A binder for this site on the DUF6471 domain-containing protein from Ralstonia pickettii faces a mixed surface, where aromatic and aliphatic side chains lie beside charged ones. Covering nonpolar groups is generally favorable, but any polar group stripped of water needs a new partner.

Target sequence: MGVPESVRGAESKIQRGSFRFSFFIQILKALDSEYPAQWEPYLETDDSWETAAARILRHELDASDMDIHTFAMRLSEMEISIEAETLESIVSLGEFPFSLVLQLSSFAPVSQLCRFVDQKDIEETAGIR

The starting minibinder has 63 residues and three helices: SYEEEVKRRIENLLEQLREIFRARGMSERFERLKKLAEEAMEEGRLEEVESPLEHVLRMYRNQ

The predicted pose of the binder on its target:
Amino acid sequence: MGVPESVRGAESKIQRGSFRFSFFIQILKALDSEYPAQWEPYLETDDSWETAAARILRHELDASDMDIHTFAMRLSEMEISIEAETLESIVSLGEFPFSLVLQLSSFAPVSQLCRFVDQKDIEETAGIR
Amino acid sequence: SYEEEVKRRIENLLEQLREIFRARGMSERFERLKKLAEEAMEEGRLEEVESPLEHVLRMYRNQ
Repeated sequence: MGVPESVRGAESKIQRGSFRFSFFIQILKALDSEYPAQWEPYLETDDSWETAAARILRHELDASDMDIHTFAMRLSEMEISIEAETLESIVSLGEFPFSLVLQLSSFAPVSQLCRFVDQKDIEETAGIR
Repeated sequence: SYEEEVKRRIENLLEQLREIFRARGMSERFERLKKLAEEAMEEGRLEEVESPLEHVLRMYRNQ
């Protein structure tokens, strides 16, 4: 059933159906789970989980030769409307949802990510139609 | 109430994960995950907890 759930979809879409990427990497560390090798330098520091999340996303953007303005434009092509300044703020603070990482991965490869999520989860958690 | 329903679903997910992790000899990892989930719930972040537990469940059921 592809019914948009109005309480979850309209009222709470911003944060309620999403969890922060910083929480996800914290969970992976607690489980001693594998994670993409390129994330390791950012997860073996004394930085906060939010700082680690910010650095990881910046690394993935740099690996794809993408700046924030290009990222925002690519998101708008997916019907995800966000101003570049707002996007830069949430990326820099490390306070972005895991769905943002999945959205990036849909058009810029994040090496090894598909070992931890499948394409269906990417579409559902990212809000991609 | 809505909070009680979400909390019940989270507890059900944790029980499923407990059994999977116990069967694999990973009970210590489960306890660390459970502690993180409970801490987030105590901070009022119930909605942040349910979805990542569902992801973890899918990760470990398919291995």

None of these binders has been made or assayed, so all structures and outcomes are computed. Each design is compared with its parent, the best design up to that point.

## M59L

Binder Met59, in helix 3, grazes target Leu28, Ser33 and Phe116. What does leucine do here?

Predicted affinity is essentially unchanged, and the parent stays. Leu59 makes no lasting contact, which suggests that methionine's light contacts contribute little in this parent.

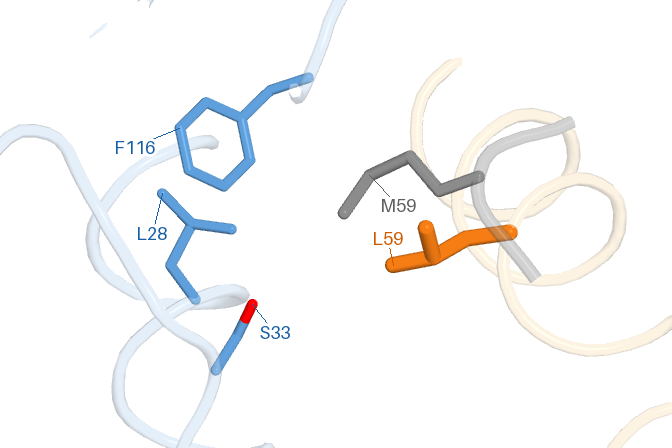
M59L is shown with target Leu28, Ser33 and Phe116, with the old side chain gray, the new one orange and target residues blue. These views use one predicted model apiece and draw its polar contacts as dashes; some don't hold up in repeat predictions, and the text doesn't count them.

## Y60V

Binder Tyr60, also in helix 3, brushes target Leu31 and Ser33. How does valine compare?

There is no clear predicted gain or loss, so tyrosine remains. Val60 has no steady partner, and the ring's weak contacts appear dispensable.

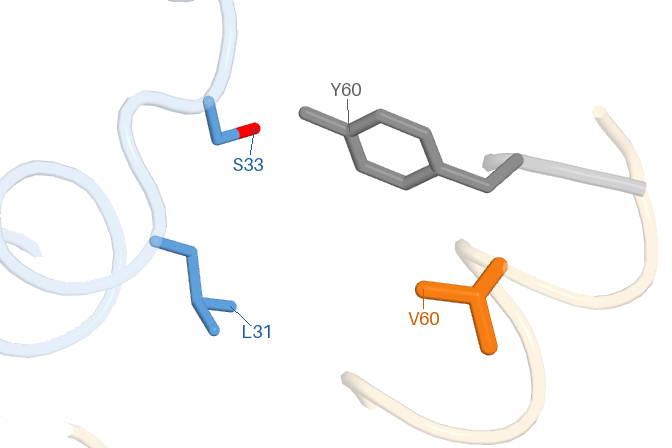
Y60V is shown with target Leu31 and Ser33.

## F21K

From helix 1, binder Phe21 rests against target Leu31. What follows when it becomes lysine?

Predicted affinity decreases, and the replacement is dropped. Lys21 hardly reaches Leu31, probably because a flexible, charged chain covers leucine poorly. New contacts elsewhere, including a salt bridge from binder Arg29 to target Asp32, do not compensate.

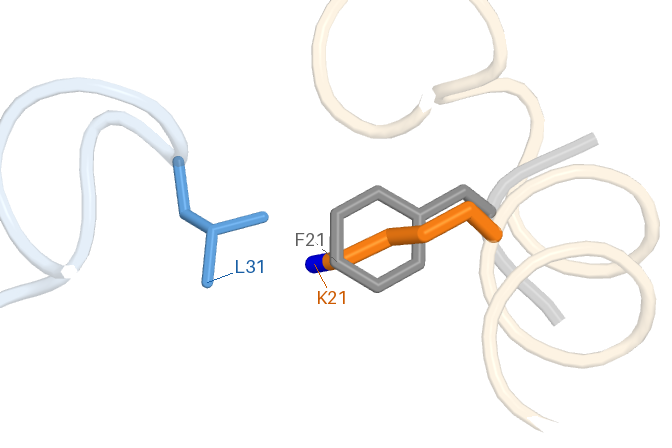
F21K is shown with target Leu31.

## R58Y

Binder Arg58, in helix 3, forms a salt bridge with target Asp121. How does tyrosine fare?

Predicted affinity holds level, and arginine stays. Tyr58 hydrogen-bonds to the backbone of target Cys114 and lies along Arg115, Phe116, Val117 and Asp118. These contacts, with others gained elsewhere, may simply balance the lost salt bridge.

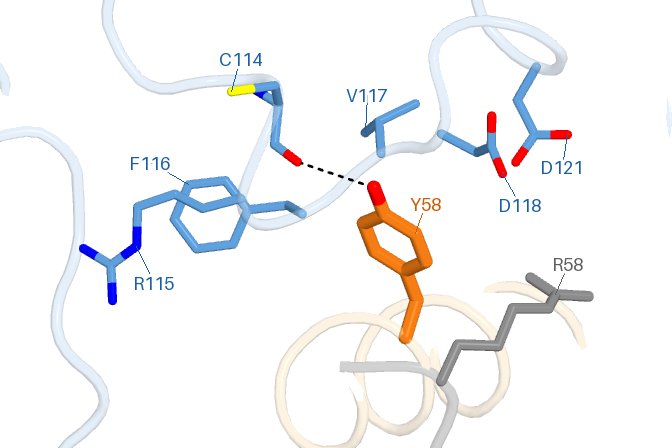
R58Y is shown with target Cys114 through Asp118, and Asp121.

## S51F

Binder Ser51, in helix 3, sits against target Phe19. What is the effect of phenylalanine?

The prediction is about the same, so serine is kept. Phe51 meets target Gln15 and Arg16 as well as Phe19, and binder Glu54 gains a salt bridge to Arg16. The contacts do not explain why this brings no benefit.

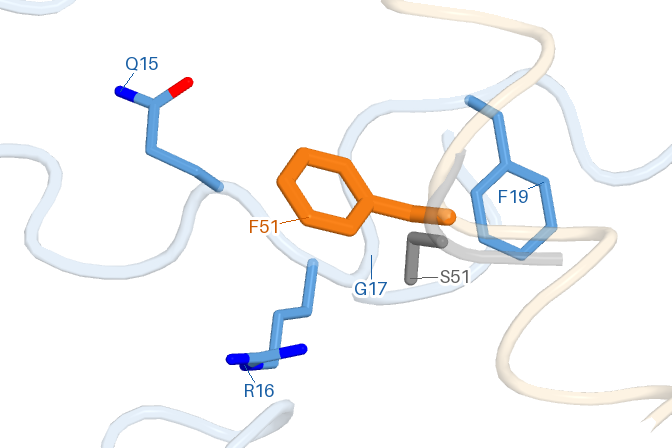
S51F is shown with target Gln15, Arg16, Gly17 and Phe19.

## E47M

Binder Glu47, in helix 3, has no stable contact with the target. Does methionine alter predicted affinity?

Not appreciably, and the parent stands. Met47 only skims target Gln15, suggesting a position at the margin of the interface.

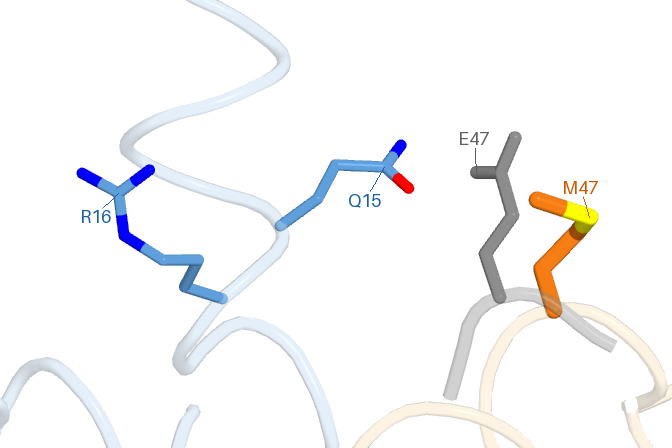
E47M is shown with target Gln15 and Arg16.

## R32L

In helix 2, binder Arg32 lies against target Ala30, hydrogen-bonds to its backbone and forms a salt bridge with target Asp32. What happens with leucine?

The result is a predicted loss, so arginine stays. Leu32 retains only a faint contact with Ala30. The missing polar bonds are the likely cause, even though binder Arg29 now pairs with Asp32.

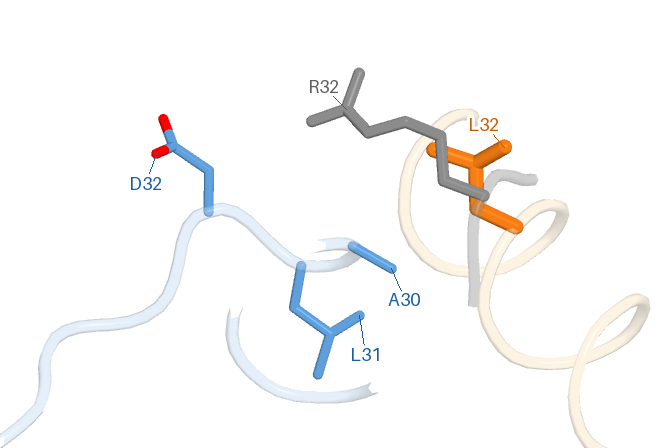
R32L is shown with target Ala30, Leu31 and Asp32.

## E47S

Binder Glu47, without a steady target partner, now becomes serine. What does the smaller side chain do?

Predicted affinity is similar, and glutamate remains. Ser47 grazes target Gln15, while binder Ser51 gains a hydrogen bond to the backbone of target Arg16. Position 47 again seems too peripheral to matter.

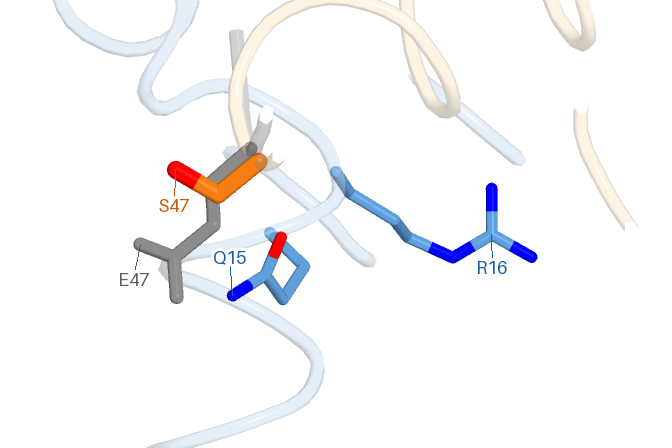
E47S is shown with target Gln15 and Arg16.

## L36Q

Binder Leu36, in helix 2, nestles against target Gln26 and Ile27. How does glutamine compare?

Predicted affinity decreases, and leucine is retained. Gln36 touches and hydrogen-bonds to Gln26 but loses Ile27. A bond that water could also supply probably cannot repay the lost nonpolar contact.

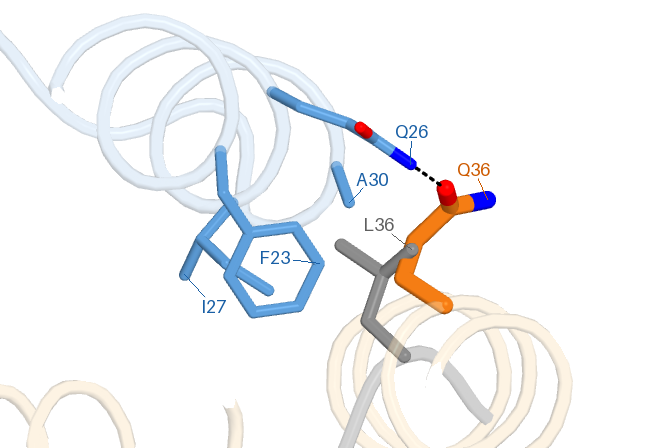
L36Q is shown with target Phe23, Gln26, Ile27 and Ala30.

## S51P

Binder Ser51 touches target Phe19. What comes of placing proline here?

Predicted affinity scarcely moves, and the parent is kept. Pro51 still meets Phe19, as serine and phenylalanine do, so this contact seems to accept very different side chains.

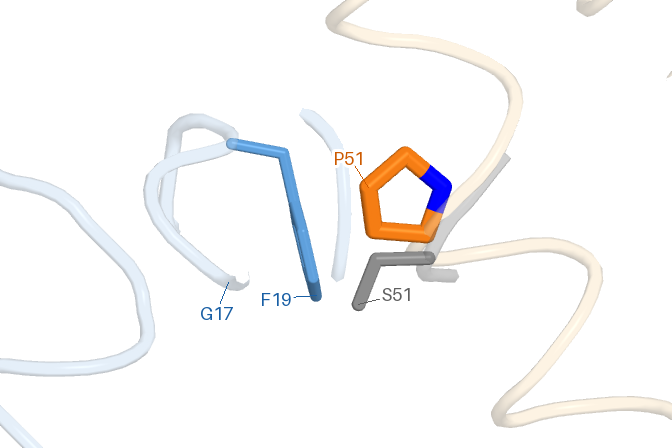
S51P is shown with target Gly17 and Phe19.

## H55L

Binder His55, in helix 3, contacts target Phe19 and Asp121. What happens with leucine?

Predicted affinity increases, and this design becomes the parent. Leu55 settles against target Phe24 and Val117 instead. These nonpolar neighbors probably suit leucine better than they suit a polar imidazole ring.

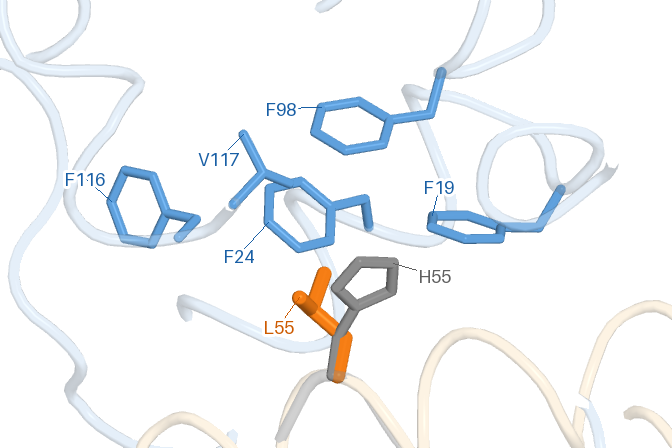
H55L is shown with target Phe19, Phe24, Phe98, Phe116 and Val117, with the old binder laid onto the new pose.

## K34E

Binder Lys34, in helix 2, makes no persistent target contact. What does reversing its charge do?

The design matches its new parent in predicted affinity and is set aside. Glu34 also finds no partner, so the target probably senses little of either charge.

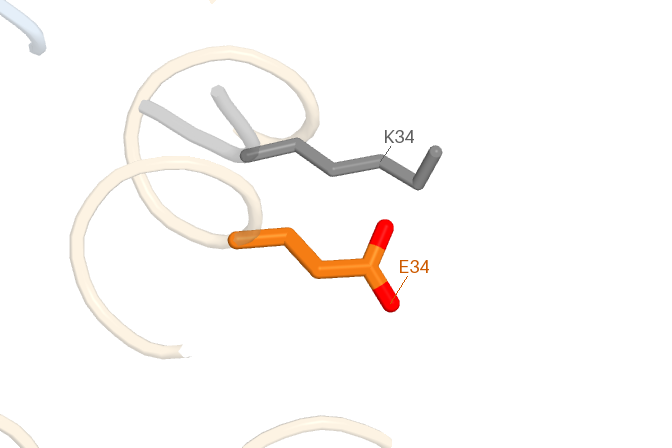
K34E is shown with no target residue near enough to draw.

## E54L

Binder Glu54, in helix 3, lightly touches target Arg16. How does leucine fare?

No real change is predicted, and glutamate stays. Leu54 lacks steady contact, so its nonpolar surface presumably buries little of the target.

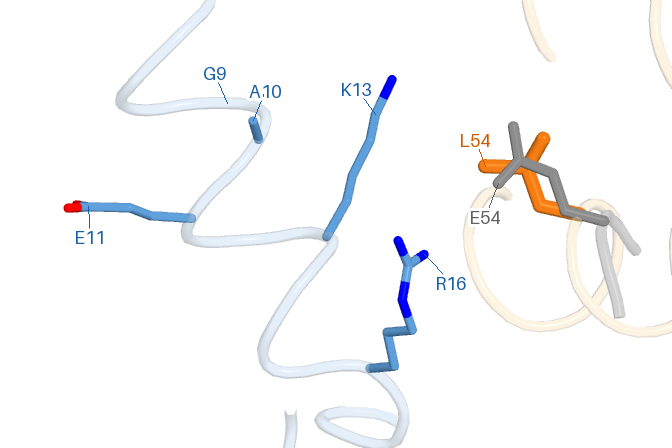
E54L is shown with target Gly9, Ala10, Glu11, Lys13 and Arg16.

## E50Q

Binder Glu50, in helix 3, has no regular target partner. What follows when glutamine removes its charge?

Predicted affinity stays level, and the parent remains. Binder Leu55 picks up target Phe98, but Gln50 itself remains unengaged, which may be why its charge matters little.

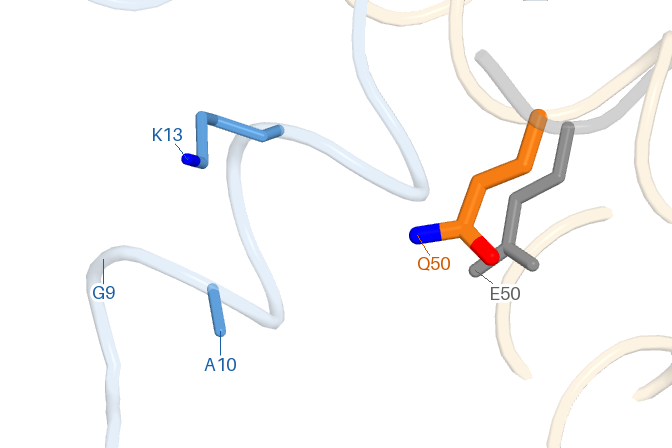
E50Q is shown with target Gly9, Ala10 and Lys13.

## Y2F

Binder Tyr2, in helix 1, holds no lasting contact with the target. Does removing its hydroxyl matter?

The replacement is neutral in the prediction and is not kept. Phe2 likewise has no partner, consistent with a position outside the interface.

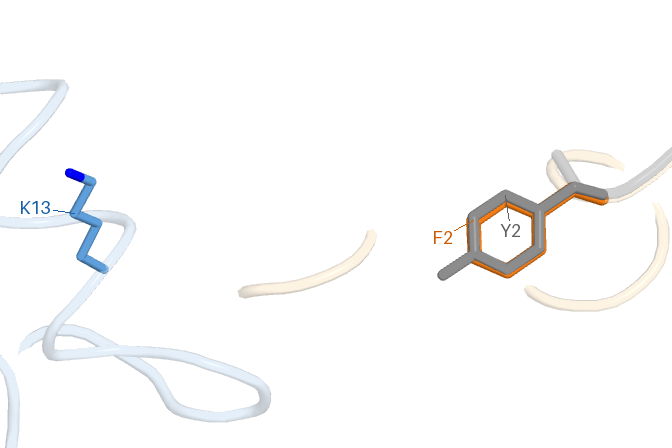
Y2F is shown with target Lys13.

## L33E

Binder Leu33, in helix 2, lies against target Ile27 and Leu31. What does glutamate do here?

A large predicted loss follows, and leucine stays. The binder adopts a different pose, with Glu33 against target Phe23 and near the like charge of target Glu50. The original pose probably cannot accommodate a carboxylate on its nonpolar patch.

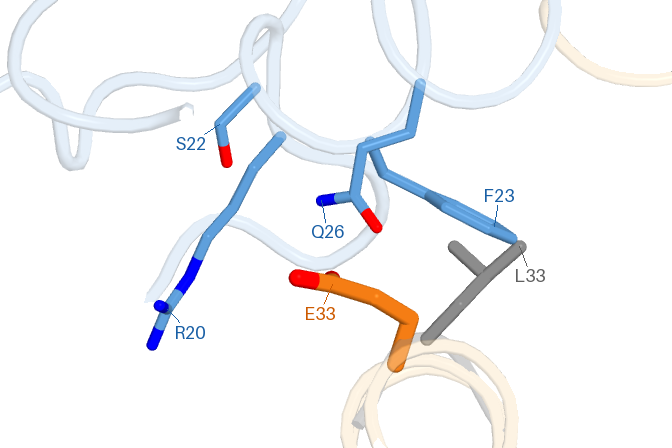
L33E is shown with target Arg20, Ser22, Phe23 and Gln26, with the old binder laid onto the new pose.

## P52V

Binder Pro52, in helix 3, contacts target Phe19, Phe23 and Ile27. How does valine compare?

It brings a predicted gain, and this design becomes the parent. Val52 keeps the same partners. Binder Leu55 adds target Phe19 and Phe98, and binder Met59 reaches target Phe24, while binder Val56 loses target Leu31. Valine may fit more snugly, or removing proline may let the helix settle differently.

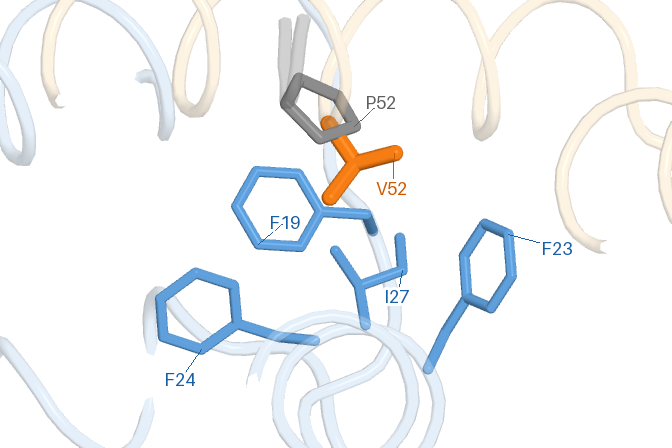
P52V is shown with target Phe19, Phe23, Phe24 and Ile27.

## E47R

Binder Glu47 still lacks a steady target contact in this parent. What is the effect of arginine?

Predicted affinity is much the same, so the parent stands. Arg47 just brushes target Ser12 and Lys13 and, like methionine and serine, seems too loosely engaged to contribute.

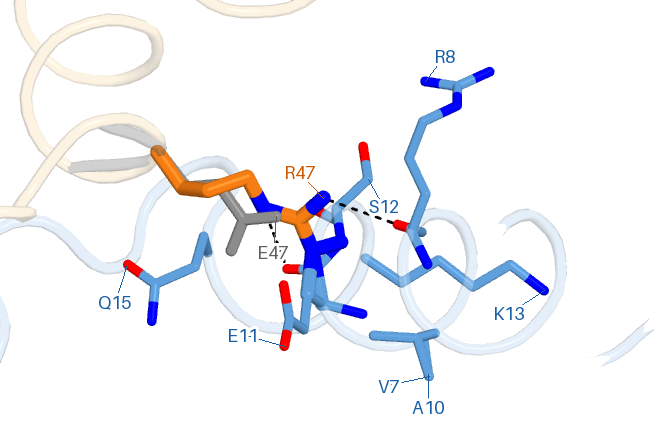
E47R is shown with target Val7, Arg8, Ala10 through Lys13, and Gln15, with the old binder laid onto the new pose.

## What the target wants

The best design carries P52V/H55L and shows a large predicted gain over the start: SYEEEVKRRIENLLEQLREIFRARGMSERFERLKKLAEEAMEEGRLEEVESVLELVLRMYRNQ

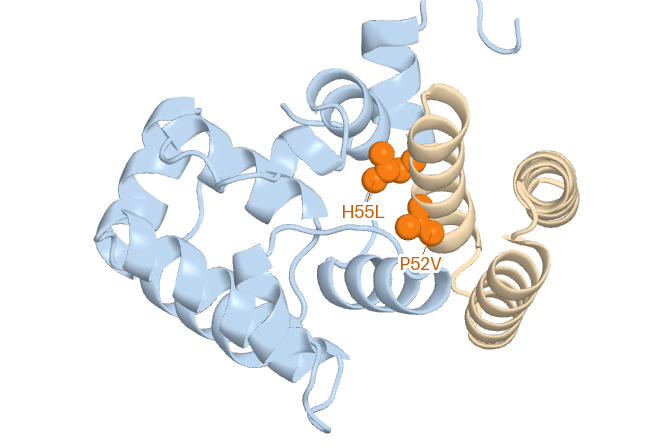
The final complex is shown with the target pale blue, the binder pale orange and the side chains that differ from the start as orange spheres.

The predictions favor nonpolar side chains over the target's nonpolar center. Binder Phe21, Leu33 and Leu36 together cover target Ile27 and Leu31, and the polar or charged replacement tried at each lowers predicted affinity. In helix 3, aliphatic residues are favored at positions 52 and 55. In the final model, Val52 meets target Phe19, Phe23 and Ile27, while Leu55 sits among target Phe19, Phe24, Phe98, Ile122 and Thr125.

At the edge, the predictions favor arginine at binder position 32, where it bonds to target Asp32 and the backbone of Ala30. Binder positions 2, 34, 47, 50, 51, 54, 58, 59 and 60 tolerate the replacements tried, without predicted benefit even when contacts are added. The changes to avoid, by these predictions, are giving up the polar bonds of Arg32, trading nonpolar contact for a hydrogen bond at position 36, and introducing charge at position 21 or, above all, position 33.